Editing a nanobody against a DUF7344 protein

The target is a DUF7344 domain-containing protein from Halobacteriales, possibly just one domain of it. Its site is largely helical, with charged side chains alongside an isoleucine, an alanine and two histidines.

Target sequence: MVESNTRSPQDHPADSTRAPGDEVFSVLADRQRRQILRYLHGSDPPEGIESIADAIEDRHDAPPRRELRIALHHKHLPKLDAAGLVEYAAGDSRVVDADGIESVESHLDTAEDLGGF

Starting nanobody: QVKLQESGGGLVQPGGSLRLSCASSVPILSFDFMGWYRQAPGKQRELVAGITRGGETFYADSVKGRFTISRDDAKNTVFLQMNSLTTEDTAVYYCNADYDSGYYFKEYWGQGTQVTVSS

Predicted complex (target, then binder):
């Protein structure tokens, strides 16, 4: 069952990010997701969930590590994948592509300037 | 040996309700997260709802307001109340749990229960 299905549709993410819309703005409204995107934009995939957690955990208002990992795996990375900003291989807990972040790069800088950490 | 056993699936008409249960062979306080995923034919498995040990809940946008996840620590069971069902909710529903030991984490899956929403 698992082997026949969950990975095939994810093997073919959108080739390019679409213009920002309501879904992308909803994804970017979350501070943790913006931090995740900033980290991944400056990194070279593949990136494991533990490396992402390490980078985010260093922030002074980060959630406890276990809660962070849960949110990354079940909520944040799947939402970023669905929006075409990253490719998340959930079975391996790894981001394998992050080229889609380029389409929202300017929104990451602006949000950080306004919200701080 | 952790075992997760789903129950409560079945055939239901659009607009109907079902309640799924996932019984754990170990205390569910052992897990950091428990939840429900679903997979329709030809589609990716997706998170439907989840709940952490601390009570934080997660819901897919497509089910918010219709589905409610809850847990009963004394019965070692997690529930998914599904209301206002539509044909788009037809899928195999899988119980999921995970645990982070500090060195690694393990993820556990049930065998799945079929939910079919059809006239």
């Amino acid at each position: 069952m698992v082997e026949s299905n969950t990975r095939s549709p994810q093997d073919h993410p959108a080739d390019s990010t679409r213009a920002p819309g309501d879904e992308v703005f909803s994804v970017l409204a979350d501070r943790q997701r913006r931090q995740i995107l900033r980290y991944l934009h400056g990194s070279d995939p593949p990136e494991g969930i533990e490396s992402i957690a390490d980078a985010i955990e260093d922030r002074h208002d980060a959630p406890p590590r276990r809660e962070l990992r849960i949110a990354l795996h079940h909520k944040h990375l799947p939402k970023l994948d669905a929006a075409g900003l990253v490719e998340y291989a959930a079975g391996d807990s790894r981001v394998v592509d992050a080229d889609g972040i380029e389409s929202v790069e300017s929104h990451l800088d602006t949000a950080e300037d306004l919200g701080g950490f | 040996q952790v075992k997760l056993q789903e129950s409560g699936g079945g055939l239901v008409q659009p607009g109907g309700s079902l309640r799924l249960s996932c019984a754990s062979s170990v205390p569910i306080l052992s897990f950091d997260f428990m939840g429900w995923y679903r997979q329709a034919p030809g589609k990716q498995r997706e998170l439907v709802a989840g709940i952490t040990r601390g009570g934080e809940t997660f819901y897919a946008d497509s089910v918010k307001g219709r589905f409610t996840i809850s847990r009963d620590d004394a019965k070692n069971t997690v529930f998914l109340q599904m209301n206002s069902l539509t044909t788009e909710d037809t899928a195999v529903y899988y119980c999921n749990a995970d645990y982070d030991s500090g060195y690694y984490f393990k993820e556990y899956w049930g065998q799945g229960t079929q939910v079919t929403v059809s006239s």

All structures here are models, and every effect on binding is computed from them rather than measured. Numbering runs sequentially along each chain, not by an antibody scheme. Each candidate carries edits to the incumbent, the best binder so far.

Candidate 1 is F33Y+F58S+G102T. Binder Phe33 in CDR1 rests against target Ile70 and His74, Phe58 in CDR2 covers target Ile70, Ala71 and Lys75, and Gly102 in CDR3 has no consistent partner. Following these edits, the complex shows severely impaired predicted binding. No reliable binding mode emerges, perhaps because both nonpolar contacts become more polar.

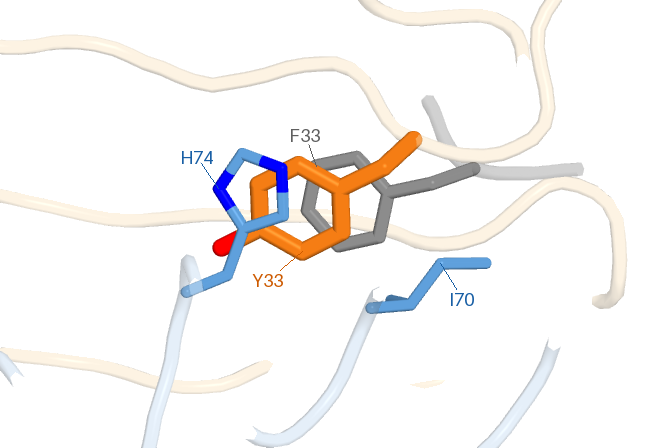
F33Y beside target Ile70 and His74, with the old side chain gray, the new one orange and target residues blue. Each close-up shows one of several predicted models, with close polar atoms joined by dashes; a bond that most other predictions lack is treated as absent in the text.

Candidate 2, N96D+D100S+F105V, alters CDR3. Binder Asn96 grazes target His74, Asp100 makes a backbone hydrogen bond with target Arg66 and a salt bridge with Arg69, and Phe105 leans on that same Arg69. Probably, the edits leave the binder holding about as tightly. The binder shifts, its Ser100 and Val105 meeting target Arg69 and its Asp32 reaching target Arg66, which may offset the lost bonds.

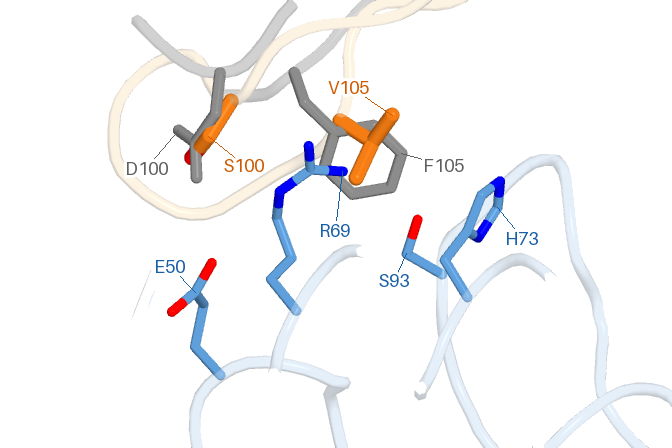
F105V+D100S near target Arg69 and His73, with the old binder overlaid on the new pose.

Candidate 3, F33L+Y99L+F105Y, changes the ring on target Ile70 and His74 and two CDR3 residues at target Arg69, which binder Tyr99 only brushes. Predicted affinity after these edits: sharply reduced. The binder cannot be placed reliably, so contacts cannot identify the cause.

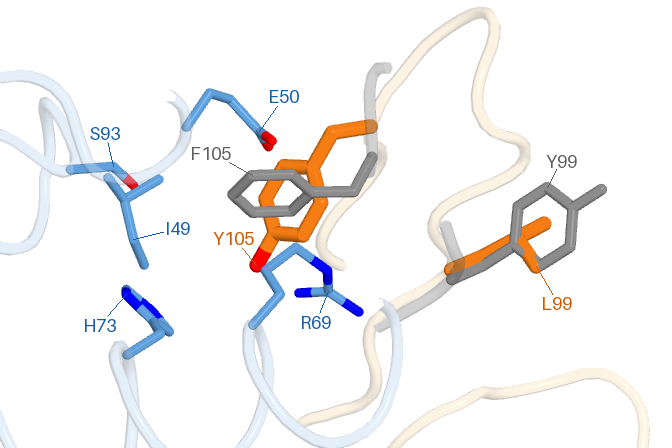
F105Y+Y99L near target Arg69 and His73, overlaid on the earlier pose.

Candidate 4, F58L+Y99V+F105L, replaces the ring over target Ile70, Ala71 and Lys75 and both rings near target Arg69. Expected affinity stands far below that of the incumbent. No dependable pose forms, possibly because too much aromatic surface goes at once.

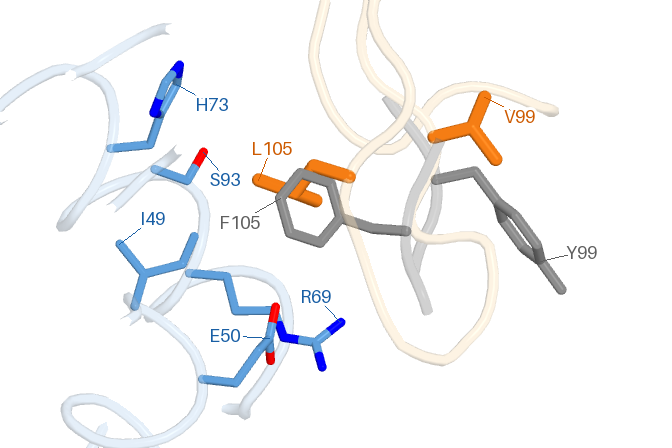
F105L+Y99V near target Arg69 and His73.

Candidate 5 is F58R+S101K+F105R. Binder Phe58 and Phe105 touch target Lys75 and Arg69 respectively, while CDR3's Ser101 has no regular contact. Following these edits, the modelled complex shows greatly impaired binding. Its geometry is uncertain, but three added positive charges plausibly repel this basic patch.

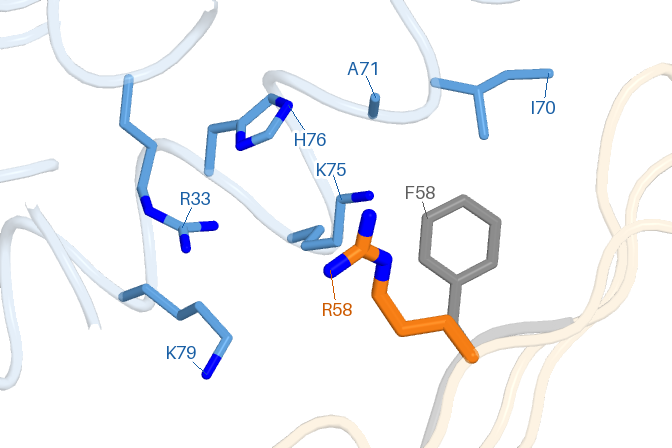
F58R near target Ile70, Ala71 and Lys75, overlaid on the earlier pose.

Candidate 6, G54R, replaces a CDR2 glycine with no lasting target contact. Probably, it leaves the binder attached about as tightly. The pose moves, binder Arg54 skims target Glu67, and binder Asp100 loses its salt bridge to target Arg69, so any gain may be cancelled.

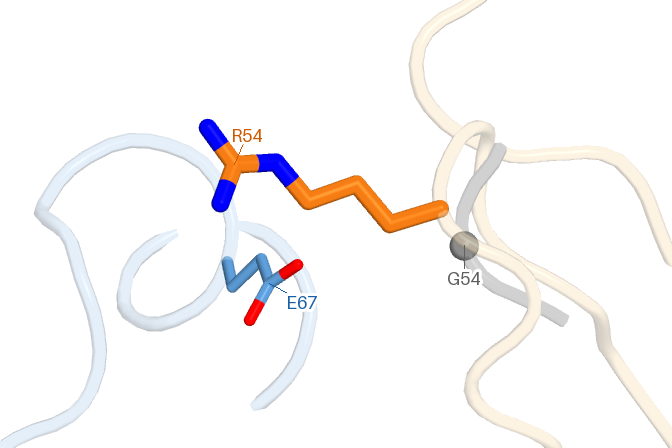
G54R beside target Glu67.

Candidate 7, E56Y, replaces a CDR2 glutamate lying near the likewise negative target Glu67. Computed affinity after E56Y: reduced. Removing a repulsion might seem helpful, but no trustworthy pose remains to explain the loss.

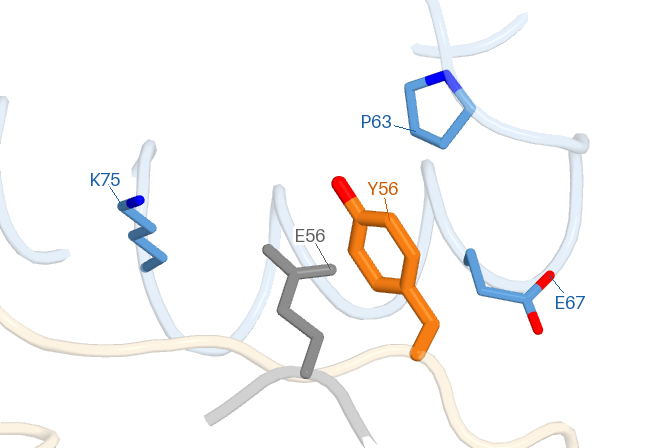
E56Y near target Pro63, Glu67 and Lys75.

Candidate 8, Y103N, changes a CDR3 tyrosine with no stable target contact. Predicted affinity stands above that of the incumbent, and the edit is carried forward. Binder Asn103 also lacks a partner. Elsewhere, binder Asp32 gains packing against target Arg66 and binder Phe58 leaves target Ile70, so the benefit may be indirect, through loop shape.

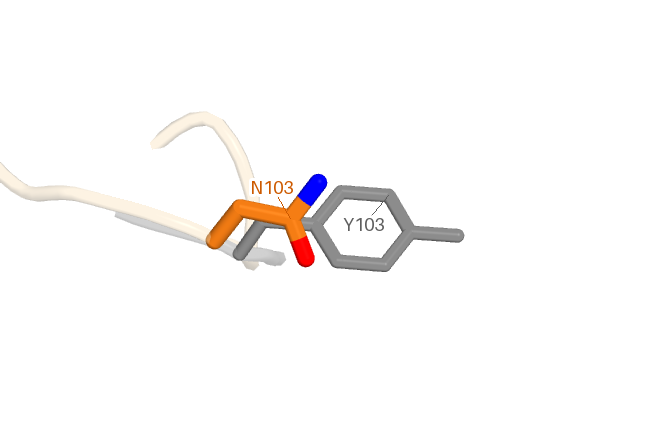
Y103N, with no target residue close enough to draw.

Candidate 9 is D32N+F33L+F58L. Asp32 in CDR1 now forms a salt bridge with target Arg66 and touches Ile70, while the two phenylalanines together cover target Ile70, Ala71, His74 and Lys75. Following these edits, the complex shows heavily impaired predicted binding. No clear pose survives; losing a charge pair and two rings together may be too costly.

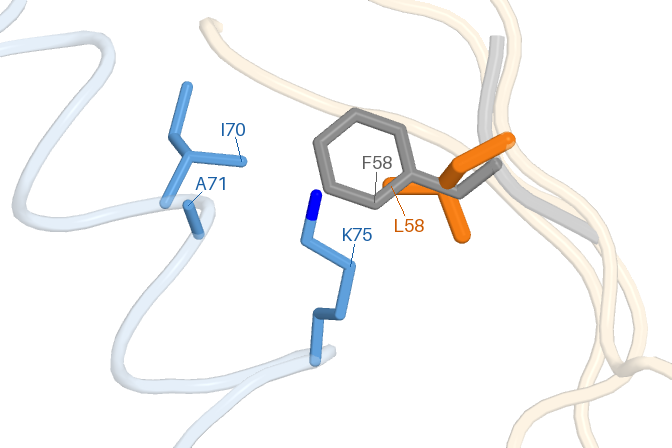
F58L near target Ile70, Ala71 and Lys75, overlaid on the earlier pose.

Candidate 10 is T52S+D98L+F105L. Thr52 in CDR2 grazes target Ile70, Asp98 in CDR3 hydrogen-bonds to target His74, and binder Phe105 lies against target Arg69 and His73. The edits are expected to leave the binder holding far less tightly. Its placement is unresolved, and no single edit can be blamed.

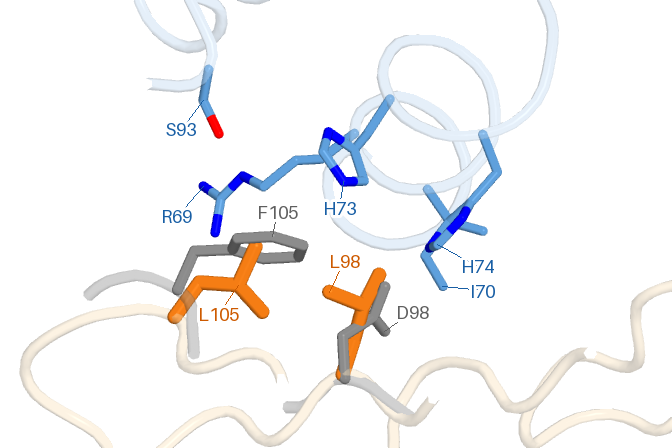
F105L+D98L near target Arg69, His73 and His74, overlaid on the earlier pose.

Candidate 11, D98M+F105I+E107D, revisits binder Asp98 at target His74 and Phe105 at target Arg69 and His73, and shortens CDR3's Glu107, which hydrogen-bonds to target His73. Predicted affinity after these edits: improved, making this the incumbent. Binder Met98 spreads across target Ile70, His73 and His74, Ile105 rests on target His73, and Asp107 keeps the hydrogen bond. Flexible methionine may repay a lost polar bond with broader packing, though its contribution is not isolated.

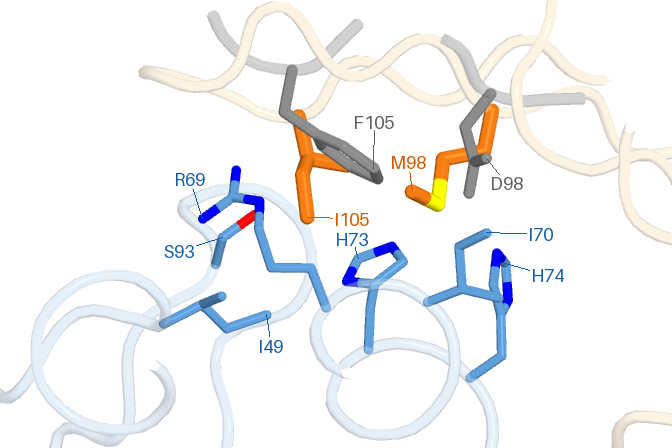
F105I+D98M near target Ile70, His73 and His74.

Candidate 12, Y99T, changes a CDR3 residue that now has no persistent contact. Modelled affinity stands about level with that of the incumbent, which stays. Binder Thr99 finds no partner either, and Met98 loses touch with target His73, suggesting that contact is dispensable.

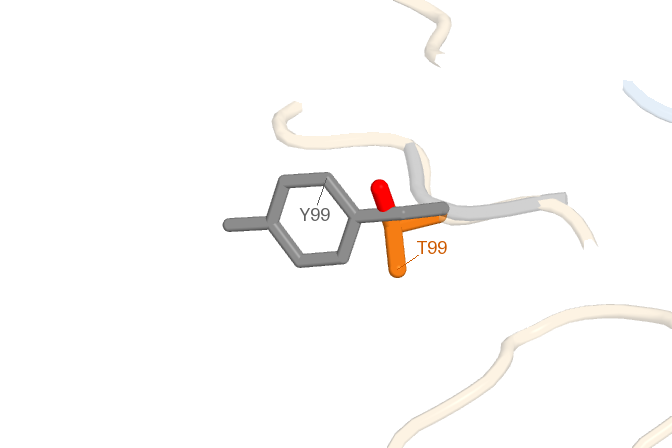
Y99T, with no target residue within drawing range.

Candidate 13 is T52I+M98D+D107K. Binder Thr52 touches target Ile70, Met98 spans that isoleucine and both histidines, and Asp107 bonds to target His73. Following these edits, the complex shows badly impaired computed binding. There is no credible pose. Giving up methionine's packing while reversing the charge beside the histidine is a plausible cause.

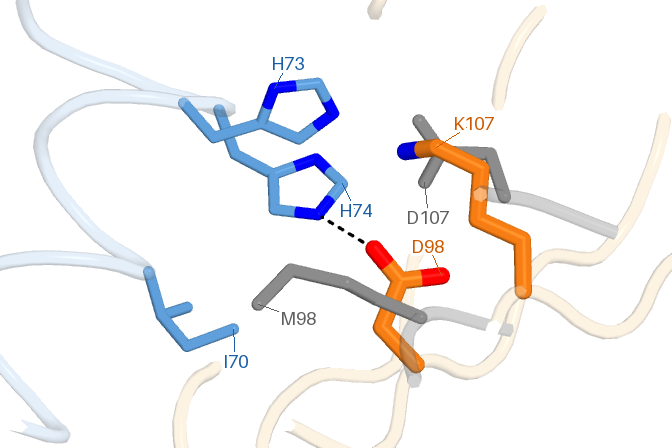
M98D+D107K near target Ile70, His73 and His74.

Candidate 14 applies T52I alone, at the threonine against target Ile70. The prediction is that it leaves the binder holding less tightly. Binder Ile52 contacts both target Glu67 and Ile70, but extra nonpolar bulk beside a carboxylate may suit this spot less than a small hydroxyl-bearing side chain.

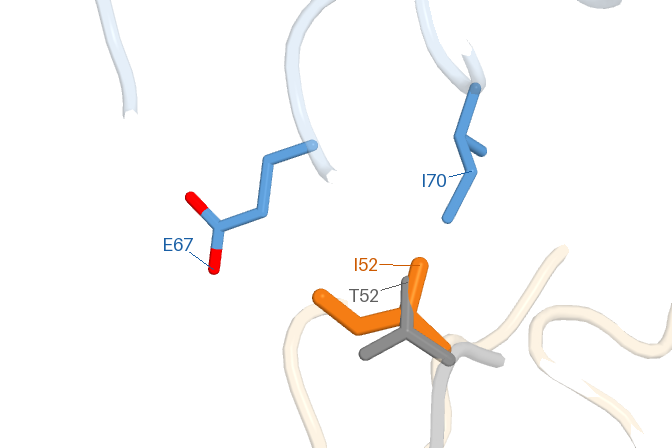
T52I beside target Glu67 and Ile70.

Candidate 15 repeats G54R on the current incumbent, where the glycine still lacks a partner. Expected affinity after G54R: essentially unchanged, and the edit is not kept. Binder Arg54 now forms a salt bridge with target Glu67, whose benefit may be spent on shedding water and immobilizing a long side chain.

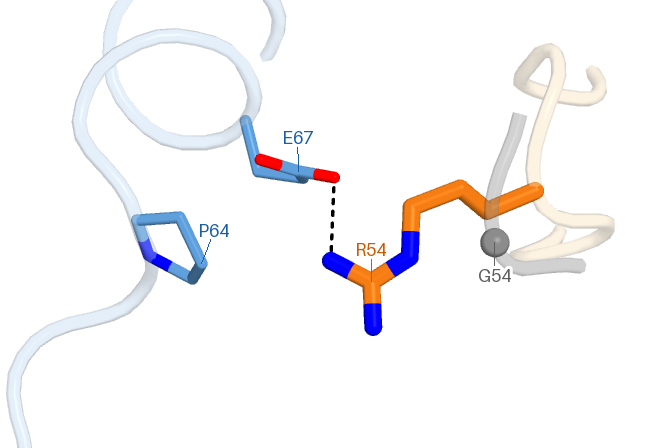
G54R near target Pro64 and Glu67.

Candidate 16, T52S+E56Y+F58L, reworks CDR2. Binder Thr52 touches target Ile70, Glu56 sits near target Glu67, and Phe58 again covers target Ile70, Ala71 and Lys75. Predicted affinity stands above that of the incumbent, and all three edits are kept. Binder Tyr56 lies against target Glu67 and Ile70, Ser52 only brushes that isoleucine, and Leu58 retains target Lys75, while binder Met98 loses target His73. A charge clash is gone, and since E56Y alone fared worse, the ring may need smaller neighbours or the intervening CDR3 edits.

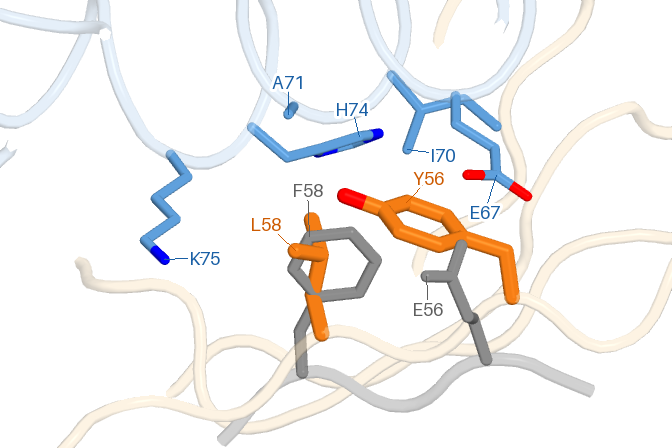
F58L+E56Y near target Glu67, Ile70 and Lys75.

Candidate 17, F33M+Y56H+L58P, alters both rings on target Ile70 and the leucine on target Lys75. Following these edits, the complex shows drastically impaired predicted binding. No settled pose appears. Packing around the isoleucine may suffer, and proline may distort the binder's backbone.

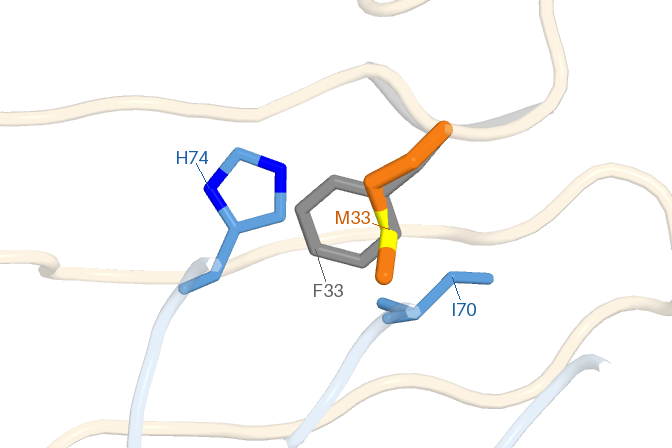
F33M near target Ile70 and His74, overlaid on the earlier pose.

Candidate 18 is D32M+Y56R+N103T. Binder Asp32 and Asn103 lightly touch target Ile70 and Arg69 respectively, and Tyr56 covers target Glu67 and Ile70. Probably, the edits leave the modelled binder holding less tightly. In a shifted pose, binder Met32 meets target Arg66 and Ile70, Ser52 hydrogen-bonds to target Glu67, and Gln44 reaches target Arg7. However, binder Arg56 keeps only target Glu67, and Gly102 loses a backbone hydrogen bond with target Arg69, losses that may outweigh the gains.

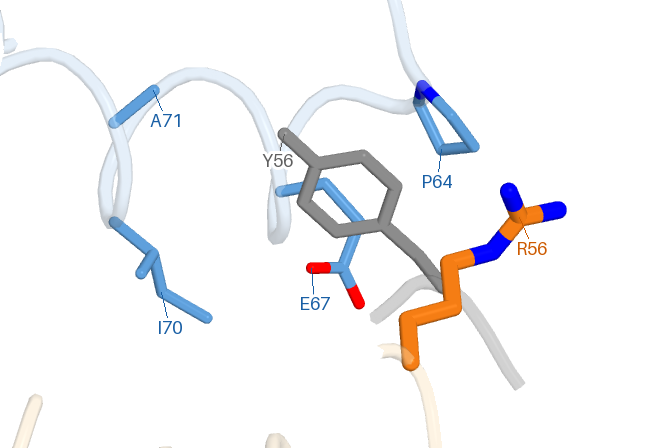
Y56R near target Glu67 and Ile70.

Candidate 19, S52F+I105L+D107Y, changes the serine skimming target Ile70 and both CDR3 partners of target His73. Computed affinity after these edits: greatly reduced. No convincing arrangement emerges, perhaps because two large rings crowd positions held by small polar residues.

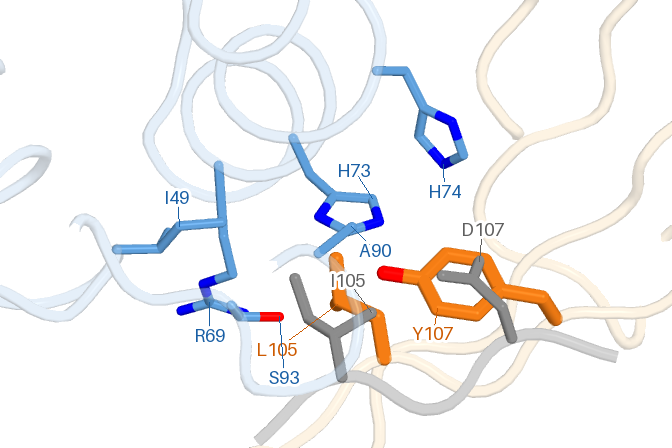
I105L+D107Y near target Arg69, His73 and His74.

The best design is candidate 16, carrying T52S+E56Y+F58L+D98M+Y103N+F105I+E107D. It is predicted to bind far better than the start, with a confidently modelled interface.

Final sequence: QVKLQESGGGLVQPGGSLRLSCASSVPILSFDFMGWYRQAPGKQRELVAGISRGGYTLYADSVKGRFTISRDDAKNTVFLQMNSLTTEDTAVYYCNAMYDSGNYIKDYWGQGTQVTVSS

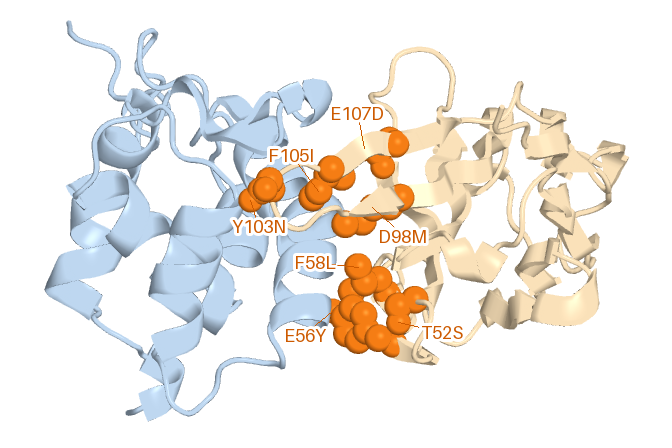
The final complex, with the target pale blue, the binder pale orange and changed side chains as orange spheres.

The predictions favor nonpolar packing around target Ile70 and His74. Binder Phe33 and Met98 touch both, while framework Tyr37 and Leu47 meet the histidine, the tyrosine through a hydrogen bond. At target His73 they favor binder Ile105 and an acidic hydrogen-bond partner at 107. Target Arg69 takes a salt bridge from binder Asp100 and a backbone hydrogen bond from Gly102. In CDR2, small Ser52, aromatic Tyr56 and Leu58 are favored as a set, and in CDR3, Asn103 helps despite little contact.

The predictions discourage bulk at binder position 52 and several added positive charges facing the basic patch, and they show no clear return from a salt bridge at 54. Every candidate that replaces Phe33 or puts leucine at 105 fares far worse, although always alongside other edits, so keeping that ring and avoiding that leucine are reasonable precautions.